Substitutions in a minibinder against ribosomal protein uL24

The target was the bacterial large ribosomal subunit protein uL24.

Target sequence: MRKIRQGDDVVIIAGKDKGRRGRVIRVYPDQEKLLVENVNVVKRHRKGNPQQGEAGGIIEQEKPIHQSNVALYNPATEKGDRVGIRVLEDGSKARYFKSNNELVDG

Starting minibinder sequence: SRLYDRLMRIFDRMIELAEEHEEDEDFAFAKEMAEMERDYMRSLKDDPSVDWERSVRKLEEAYRLLEEAVRSPDENRKIQLLVQIINILISLPQ

All structures and binding outcomes described here were predicted by computation, not measured.

In the first step, Asp74Lys left the binder about level with the starting design by the score. This loop aspartate had lain near the target's Glu54, another negative charge. Lysine removed that pairing and rested against Glu54, but formed no salt bridge, which may explain why little changed. The starting sequence remained the working design.

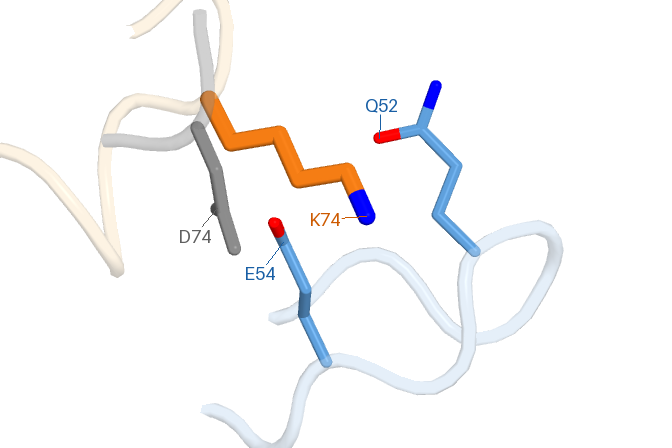
Binder Asp74Lys beside target Gln52 and Glu54, with the old side chain in gray, the new one in orange and target residues in blue. The close-ups each come from a single predicted structure, whose polar contacts are dashed; the text follows the consensus of the predictions, so the two can differ.

Step two combined Glu25Gln and Glu37Gln in helix 2 with Ile86Phe in helix 4, and was inferior by the score. Glu25 had formed a salt bridge with target Arg44, Glu37 had bridged to target Arg26 and hydrogen-bonded to target Tyr28, and Ile86 had leaned on target Gln61. The variant could not be placed reliably, so its new contacts were unknown. Glutamine resembles glutamate in shape but lacks the charge, making lost salt bridges a plausible cause.

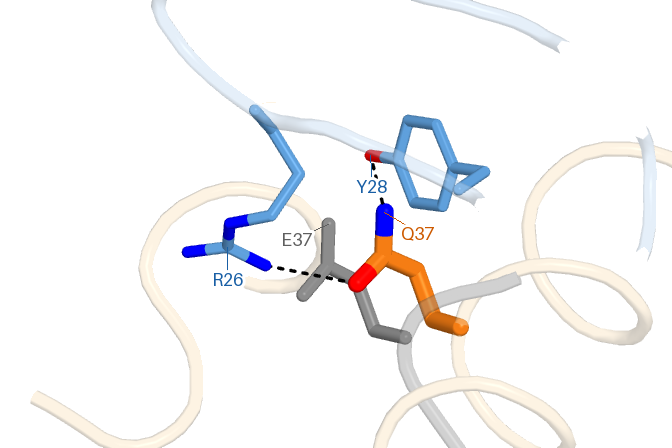
Binder Glu37Gln with target Arg26 and Tyr28.

Phe29Arg, Met36His, Ile79Glu and Val83Phe, tried in step three, were far inferior by the score. In helix 2, Phe29 had covered target Gln61 and Lys63, while Met36 had nestled among target Tyr28, Gln31, Lys33 and Pro64. In helix 4, Ile79 and Val83 had both met target Ile59. No dependable binding arrangement emerged, perhaps because three nonpolar side chains became polar and the fourth grew bulkier.

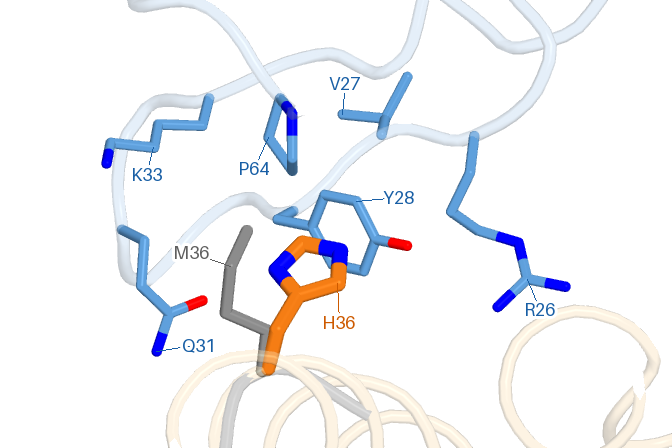
Binder Met36His, overlaid on the earlier pose, among target Tyr28, Gln31, Lys33 and Pro64.

Step four made Met33Phe, Glu37Ile and Ile90Met, and the score rated it far inferior. Met33 in helix 2 had touched target Pro64, and Ile90 in helix 4 had lain against target Leu35. Isoleucine could supply neither the salt bridge nor the hydrogen bond of Glu37, and the other substitutions may have upset nonpolar packing. With the binder's placement uncertain, these remained inferences.

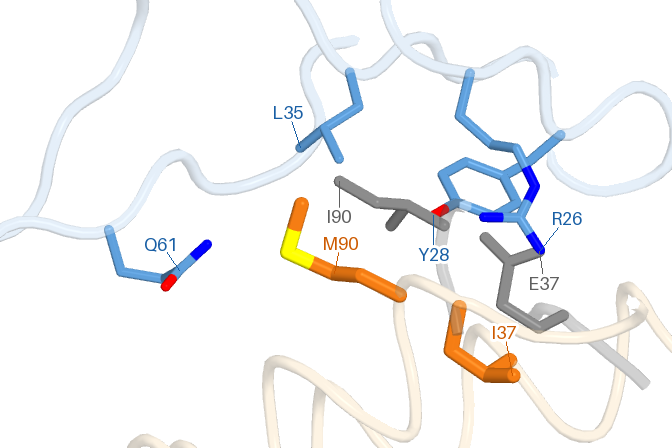
Binder Ile90Met and Glu37Ile with target Arg26, Tyr28, Leu35 and Gln61.

Step five brought Asp39Gly, Arg42Glu, Ile79Leu and Ser91Lys, and roughly tied with the working design. In helix 2, glycine removed a negative charge near target Asp30 but gave up a hydrogen bond to target Gln31, effects that may have cancelled. Leu79 still met target Arg46 and Ile59, though no longer Arg44. Binder positions 42 and 91 had little or no contact before or after. None of these was kept.

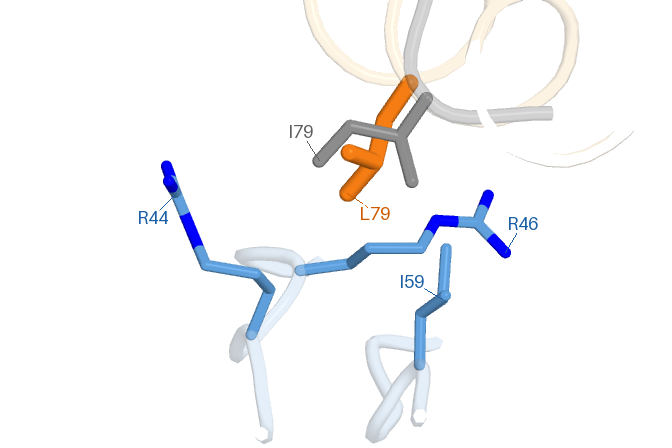
Binder Ile79Leu with target Arg44, Arg46 and Ile59.

With Glu25Gln, Met36Ile, Ile90Leu and Leu92Asp, step six came out inferior by the score. The backbones of Ile90 and the loop residue Leu92 had hydrogen-bonded to target Arg26, and the new model was too uncertain to show whether those bonds survived. Neutralizing Glu25, or putting a branched isoleucine where flexible Met36 had fitted, could also have contributed.

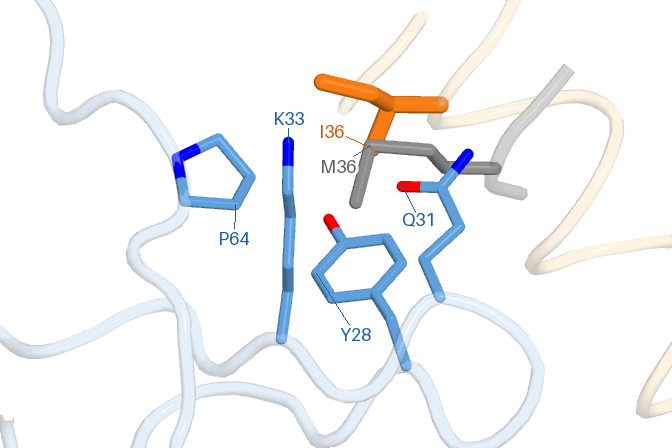
Binder Met36Ile with target Tyr28, Gln31, Lys33 and Pro64.

Step seven introduced Glu16Arg, Glu37Ala, Ile86Ala and Pro93Gly, and was inferior by the score. Glu16 and Pro93 had made no lasting contact with the target, whereas the two alanines cut back side chains that had reached target Arg26, Tyr28 and Gln61. The loss of Glu37's charge was a reasonable suspect, although there was no trustworthy complex to inspect.

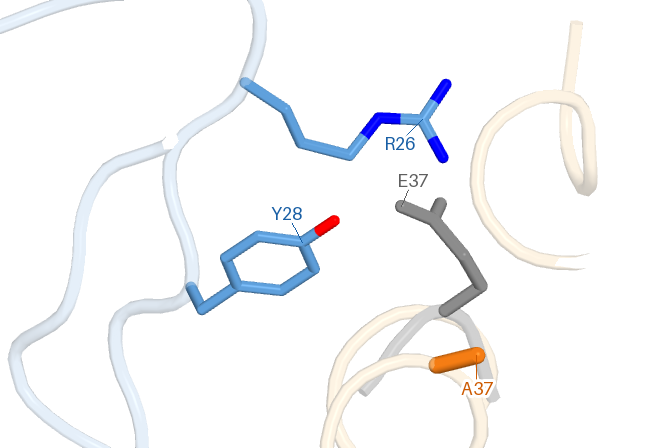
Binder Glu37Ala with target Arg26 and Tyr28.

In step eight, Glu37Trp, Asp39Asn and Ser91Tyr gave a variant inferior by the score. Its position on the target was unresolved. Asparagine should have eased repulsion from target Asp30, but any benefit may have been outweighed by placing bulky rings near target Arg26, one of them in place of its salt-bridge partner.

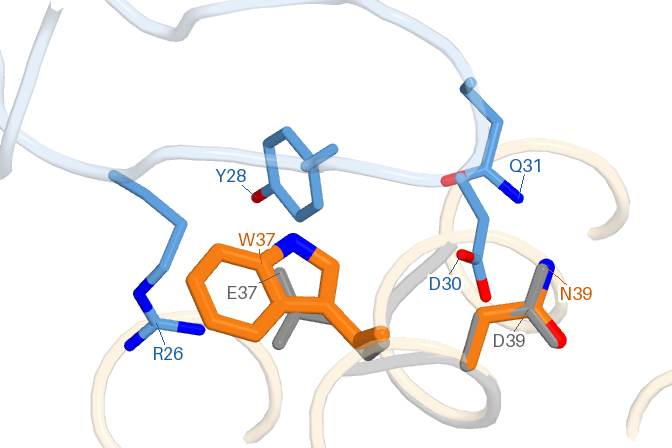
Binder Glu37Trp and Asp39Asn, overlaid on the earlier pose, with target Arg26, Tyr28, Asp30 and Gln31.

Step nine, comprising Met33Arg, Asp74Tyr, Glu75Asp and Ser91Glu, proved far inferior by the score. Binder residues 75 and 91 had scarcely engaged the target, and position 74 had already tolerated lysine. This suggested that a charged arginine was a poor replacement for Met33 against the nonpolar ring of target Pro64, but no reliable structure supported the idea.

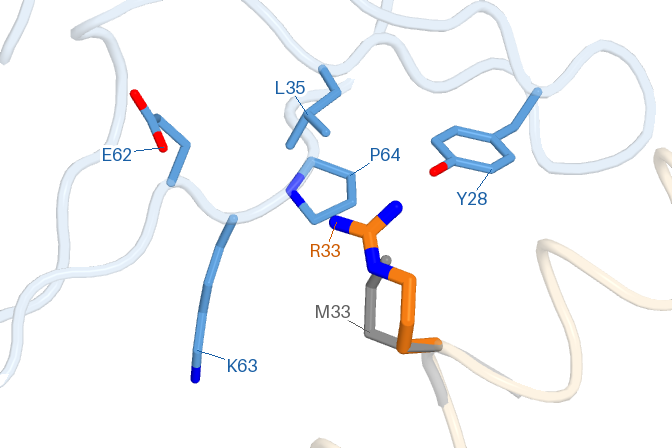
Binder Met33Arg, overlaid on the earlier pose, near target Tyr28, Leu35 and Pro64.

Met36Trp, Tyr40Asp and Asn76Gln followed in step ten and were far inferior by the score. Asn76 had only grazed the target, while Tyr40 in helix 2 had rested on target Arg26. Removing that ring and crowding Met36's site with tryptophan may both have hurt, though the prediction settled on no clear arrangement.

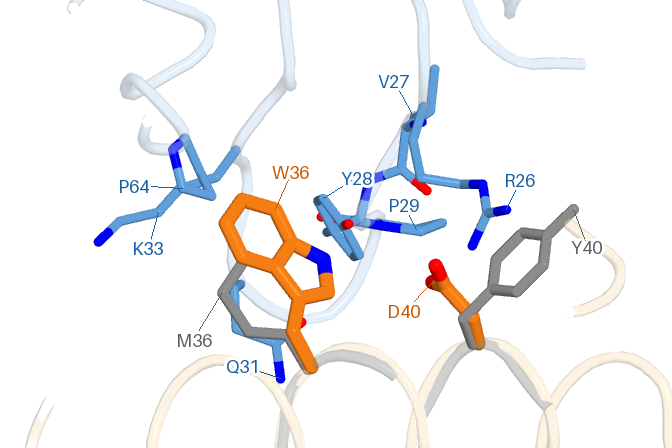
Binder Met36Trp and Tyr40Asp, overlaid on the earlier pose, near target Arg26, Tyr28, Lys33 and Pro64.

Step eleven made the single substitution Gln80Asp, which was superior by the score. The glutamine in helix 4 had lacked a consistent partner, whereas aspartate formed a salt bridge with target Arg46. Predicted binding improved even though binder Glu25 lost its bridge to target Arg44, suggesting that an acid at position 80 suited this basic patch. The variant became the working design.

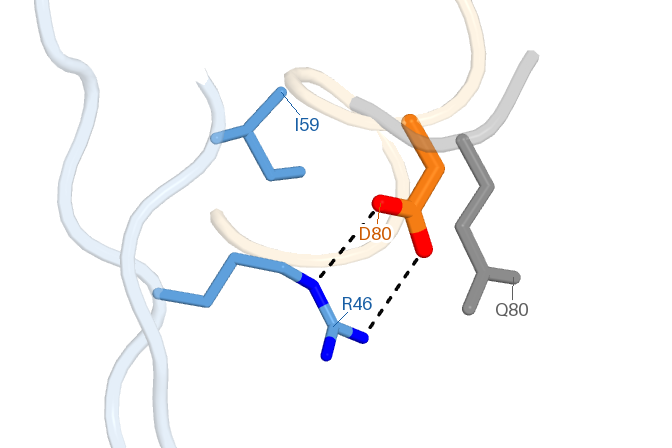
Binder Gln80Asp with target Arg46 and Ile59.

Step twelve added Leu3Glu, Ile79Leu and Gln94Arg, and by the score it was far superior. In the working design, Ile79 had packed only against target Arg44; leucine reached target Ile59 as well. The terminal Gln94 had merely brushed target Gln6, but arginine lay along target Arg26, despite their like charges, and hydrogen-bonded to the backbone of target Val27. Binder position 3 had no stable contact either way, and Glu25 regained its bridge to target Arg44. The added packing and hydrogen bond probably helped, but no substitution was isolated, and Ile79Leu had also appeared in the tie at step five. All three were carried forward.

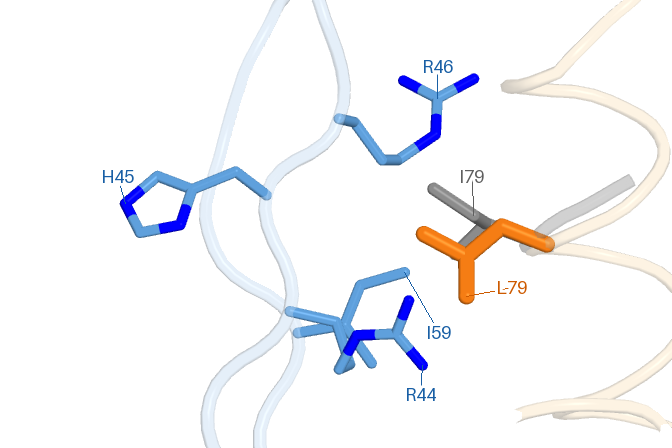
Binder Ile79Leu with target Arg44, His45, Arg46 and Ile59.

Glu37Asp alone, in step thirteen, was inferior by the score. Aspartate preserved the salt bridge to target Arg26 but lost both the hydrogen bond and the packing with target Tyr28. Binder Phe29 also came away from target Gln61, and binder Arg94 from target Arg26. Since aspartate is one methylene shorter than glutamate, reach appeared to matter here even with the charge intact. Glu37 stayed.

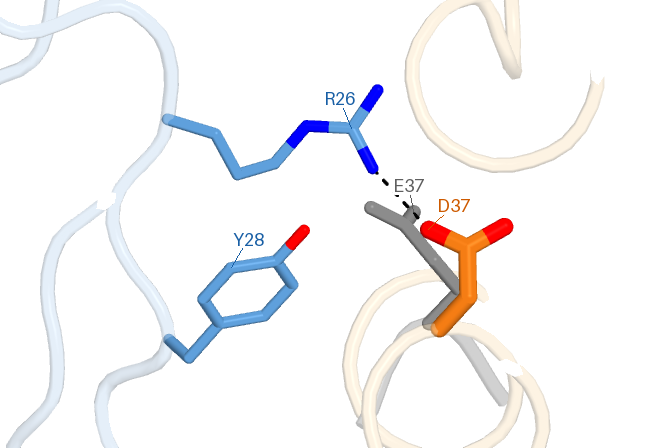
Binder Glu37Asp with target Arg26 and Tyr28.

Step fourteen placed Val83Arg, Ile86Ala and Ser91Lys in helix 4, with a result far inferior by the score. Val83 had made a nonpolar contact with target Ile59, and Ile86 had touched target Gln61. The new contacts could not be established, but a long, positive arginine seemed ill suited to a nonpolar partner with target arginines nearby.

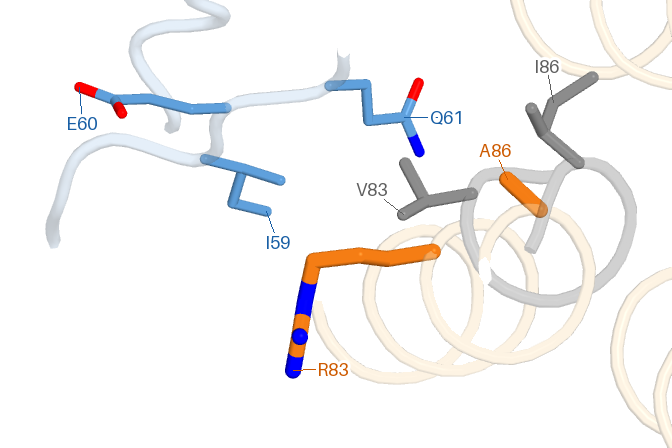
Binder Val83Arg and Ile86Ala with target Ile59, Glu60 and Gln61.

Asp39Ala, Ser43Arg, Lys45Arg and Ile86Pro made up step fifteen, which the score rated superior. Ala39 gave up the hydrogen bond to target Gln31 but packed against target Asp30 without a like charge. One helical turn along, Ser43 had lacked a partner; arginine bridged to that same Asp30 and lay against target Pro29, although it approached the positive target Arg2. Binder loop position 45 remained unengaged, and Pro86 kept only a faint contact with target Gln61. Better charge matching around Asp30 was a plausible explanation, while proline, which often disturbs helices, may simply have been tolerated. All four entered the working design.

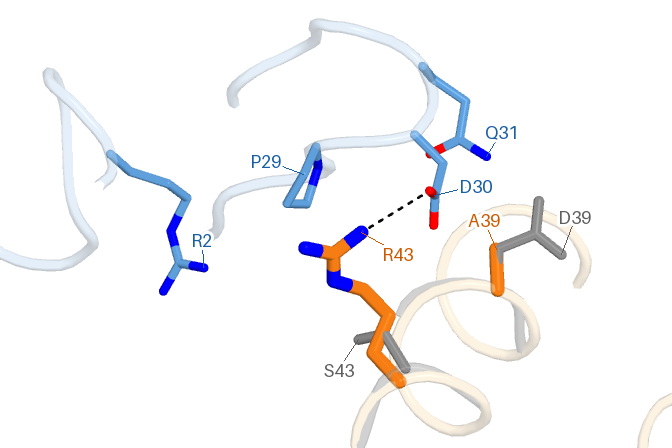
Binder Asp39Ala and Ser43Arg with target Arg2, Pro29, Asp30 and Gln31.

Step sixteen tried Met36Trp, Tyr40Leu and Arg94Trp, and was inferior by the score. Trp36 kept methionine's partners, and Leu40 touched target Arg26, whereas Tyr40 had by then rested on target Pro29. Trp94 lost the contacts with target Arg26 and Val27. Elsewhere, binder Met33 gained target Tyr28 and binder Arg43 moved clear of target Arg2, but Glu32 lost its salt bridge to target Lys33 and Ala39 left target Asp30. The losses apparently outweighed the gains, and the variant was set aside.

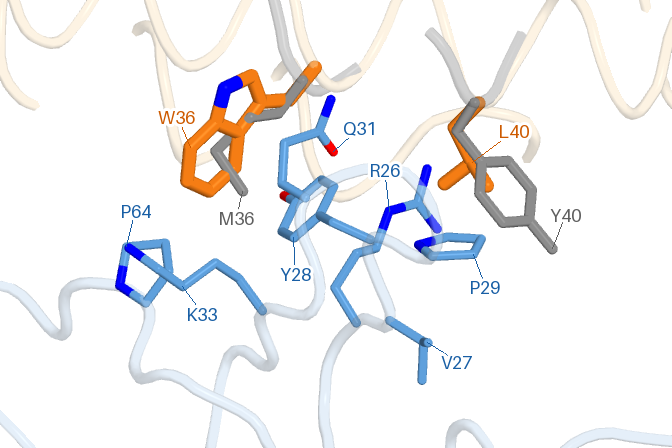
Binder Met36Trp and Tyr40Leu near target Arg26, Tyr28, Pro29 and Lys33.

The best design was therefore that of step fifteen, far superior to the start by the score. It carried Leu3Glu, Asp39Ala, Ser43Arg, Lys45Arg, Ile79Leu, Gln80Asp, Ile86Pro and Gln94Arg.

Final sequence: SREYDRLMRIFDRMIELAEEHEEDEDFAFAKEMAEMERAYMRRLRDDPSVDWERSVRKLEEAYRLLEEAVRSPDENRKLDLLVQIPNILISLPR

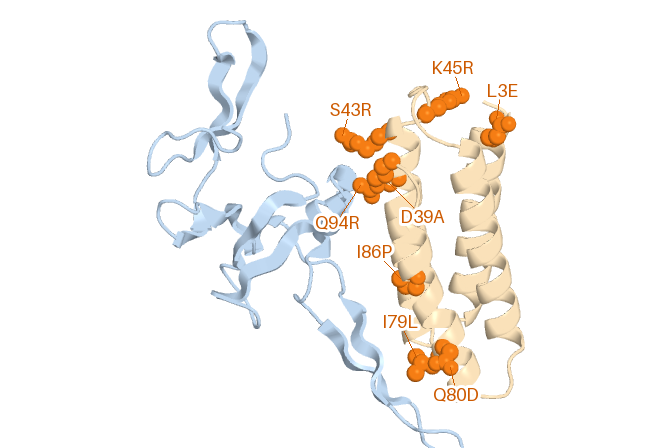
The final complex, with the target in pale blue, the binder in pale orange and side chains that differ from the start as orange spheres.

Overall, the predictions favored a binder whose helices 2 and 4 offered acids to the target's basic residues: Glu25 and Asp26 to Arg44, Glu32 to Lys33, Glu37 to Arg26, and Asp80 to Arg46. Single substitutions supported Asp80 and Glu37, the latter long enough to reach target Tyr28 too. They also favored nonpolar packing, with binder Phe29, Met33 and Met36 around target Pro64, and binder Leu79 and Val83 on target Ile59. On the weaker evidence of grouped substitutions, they preferred a small neutral residue at binder position 39 with arginine at 43 near target Asp30, and arginine at 94 beside the backbone of target Val27. They disfavored every variant that replaced binder Glu37 or Met36, or that put an aromatic or positively charged side chain at binder position 33 or 83.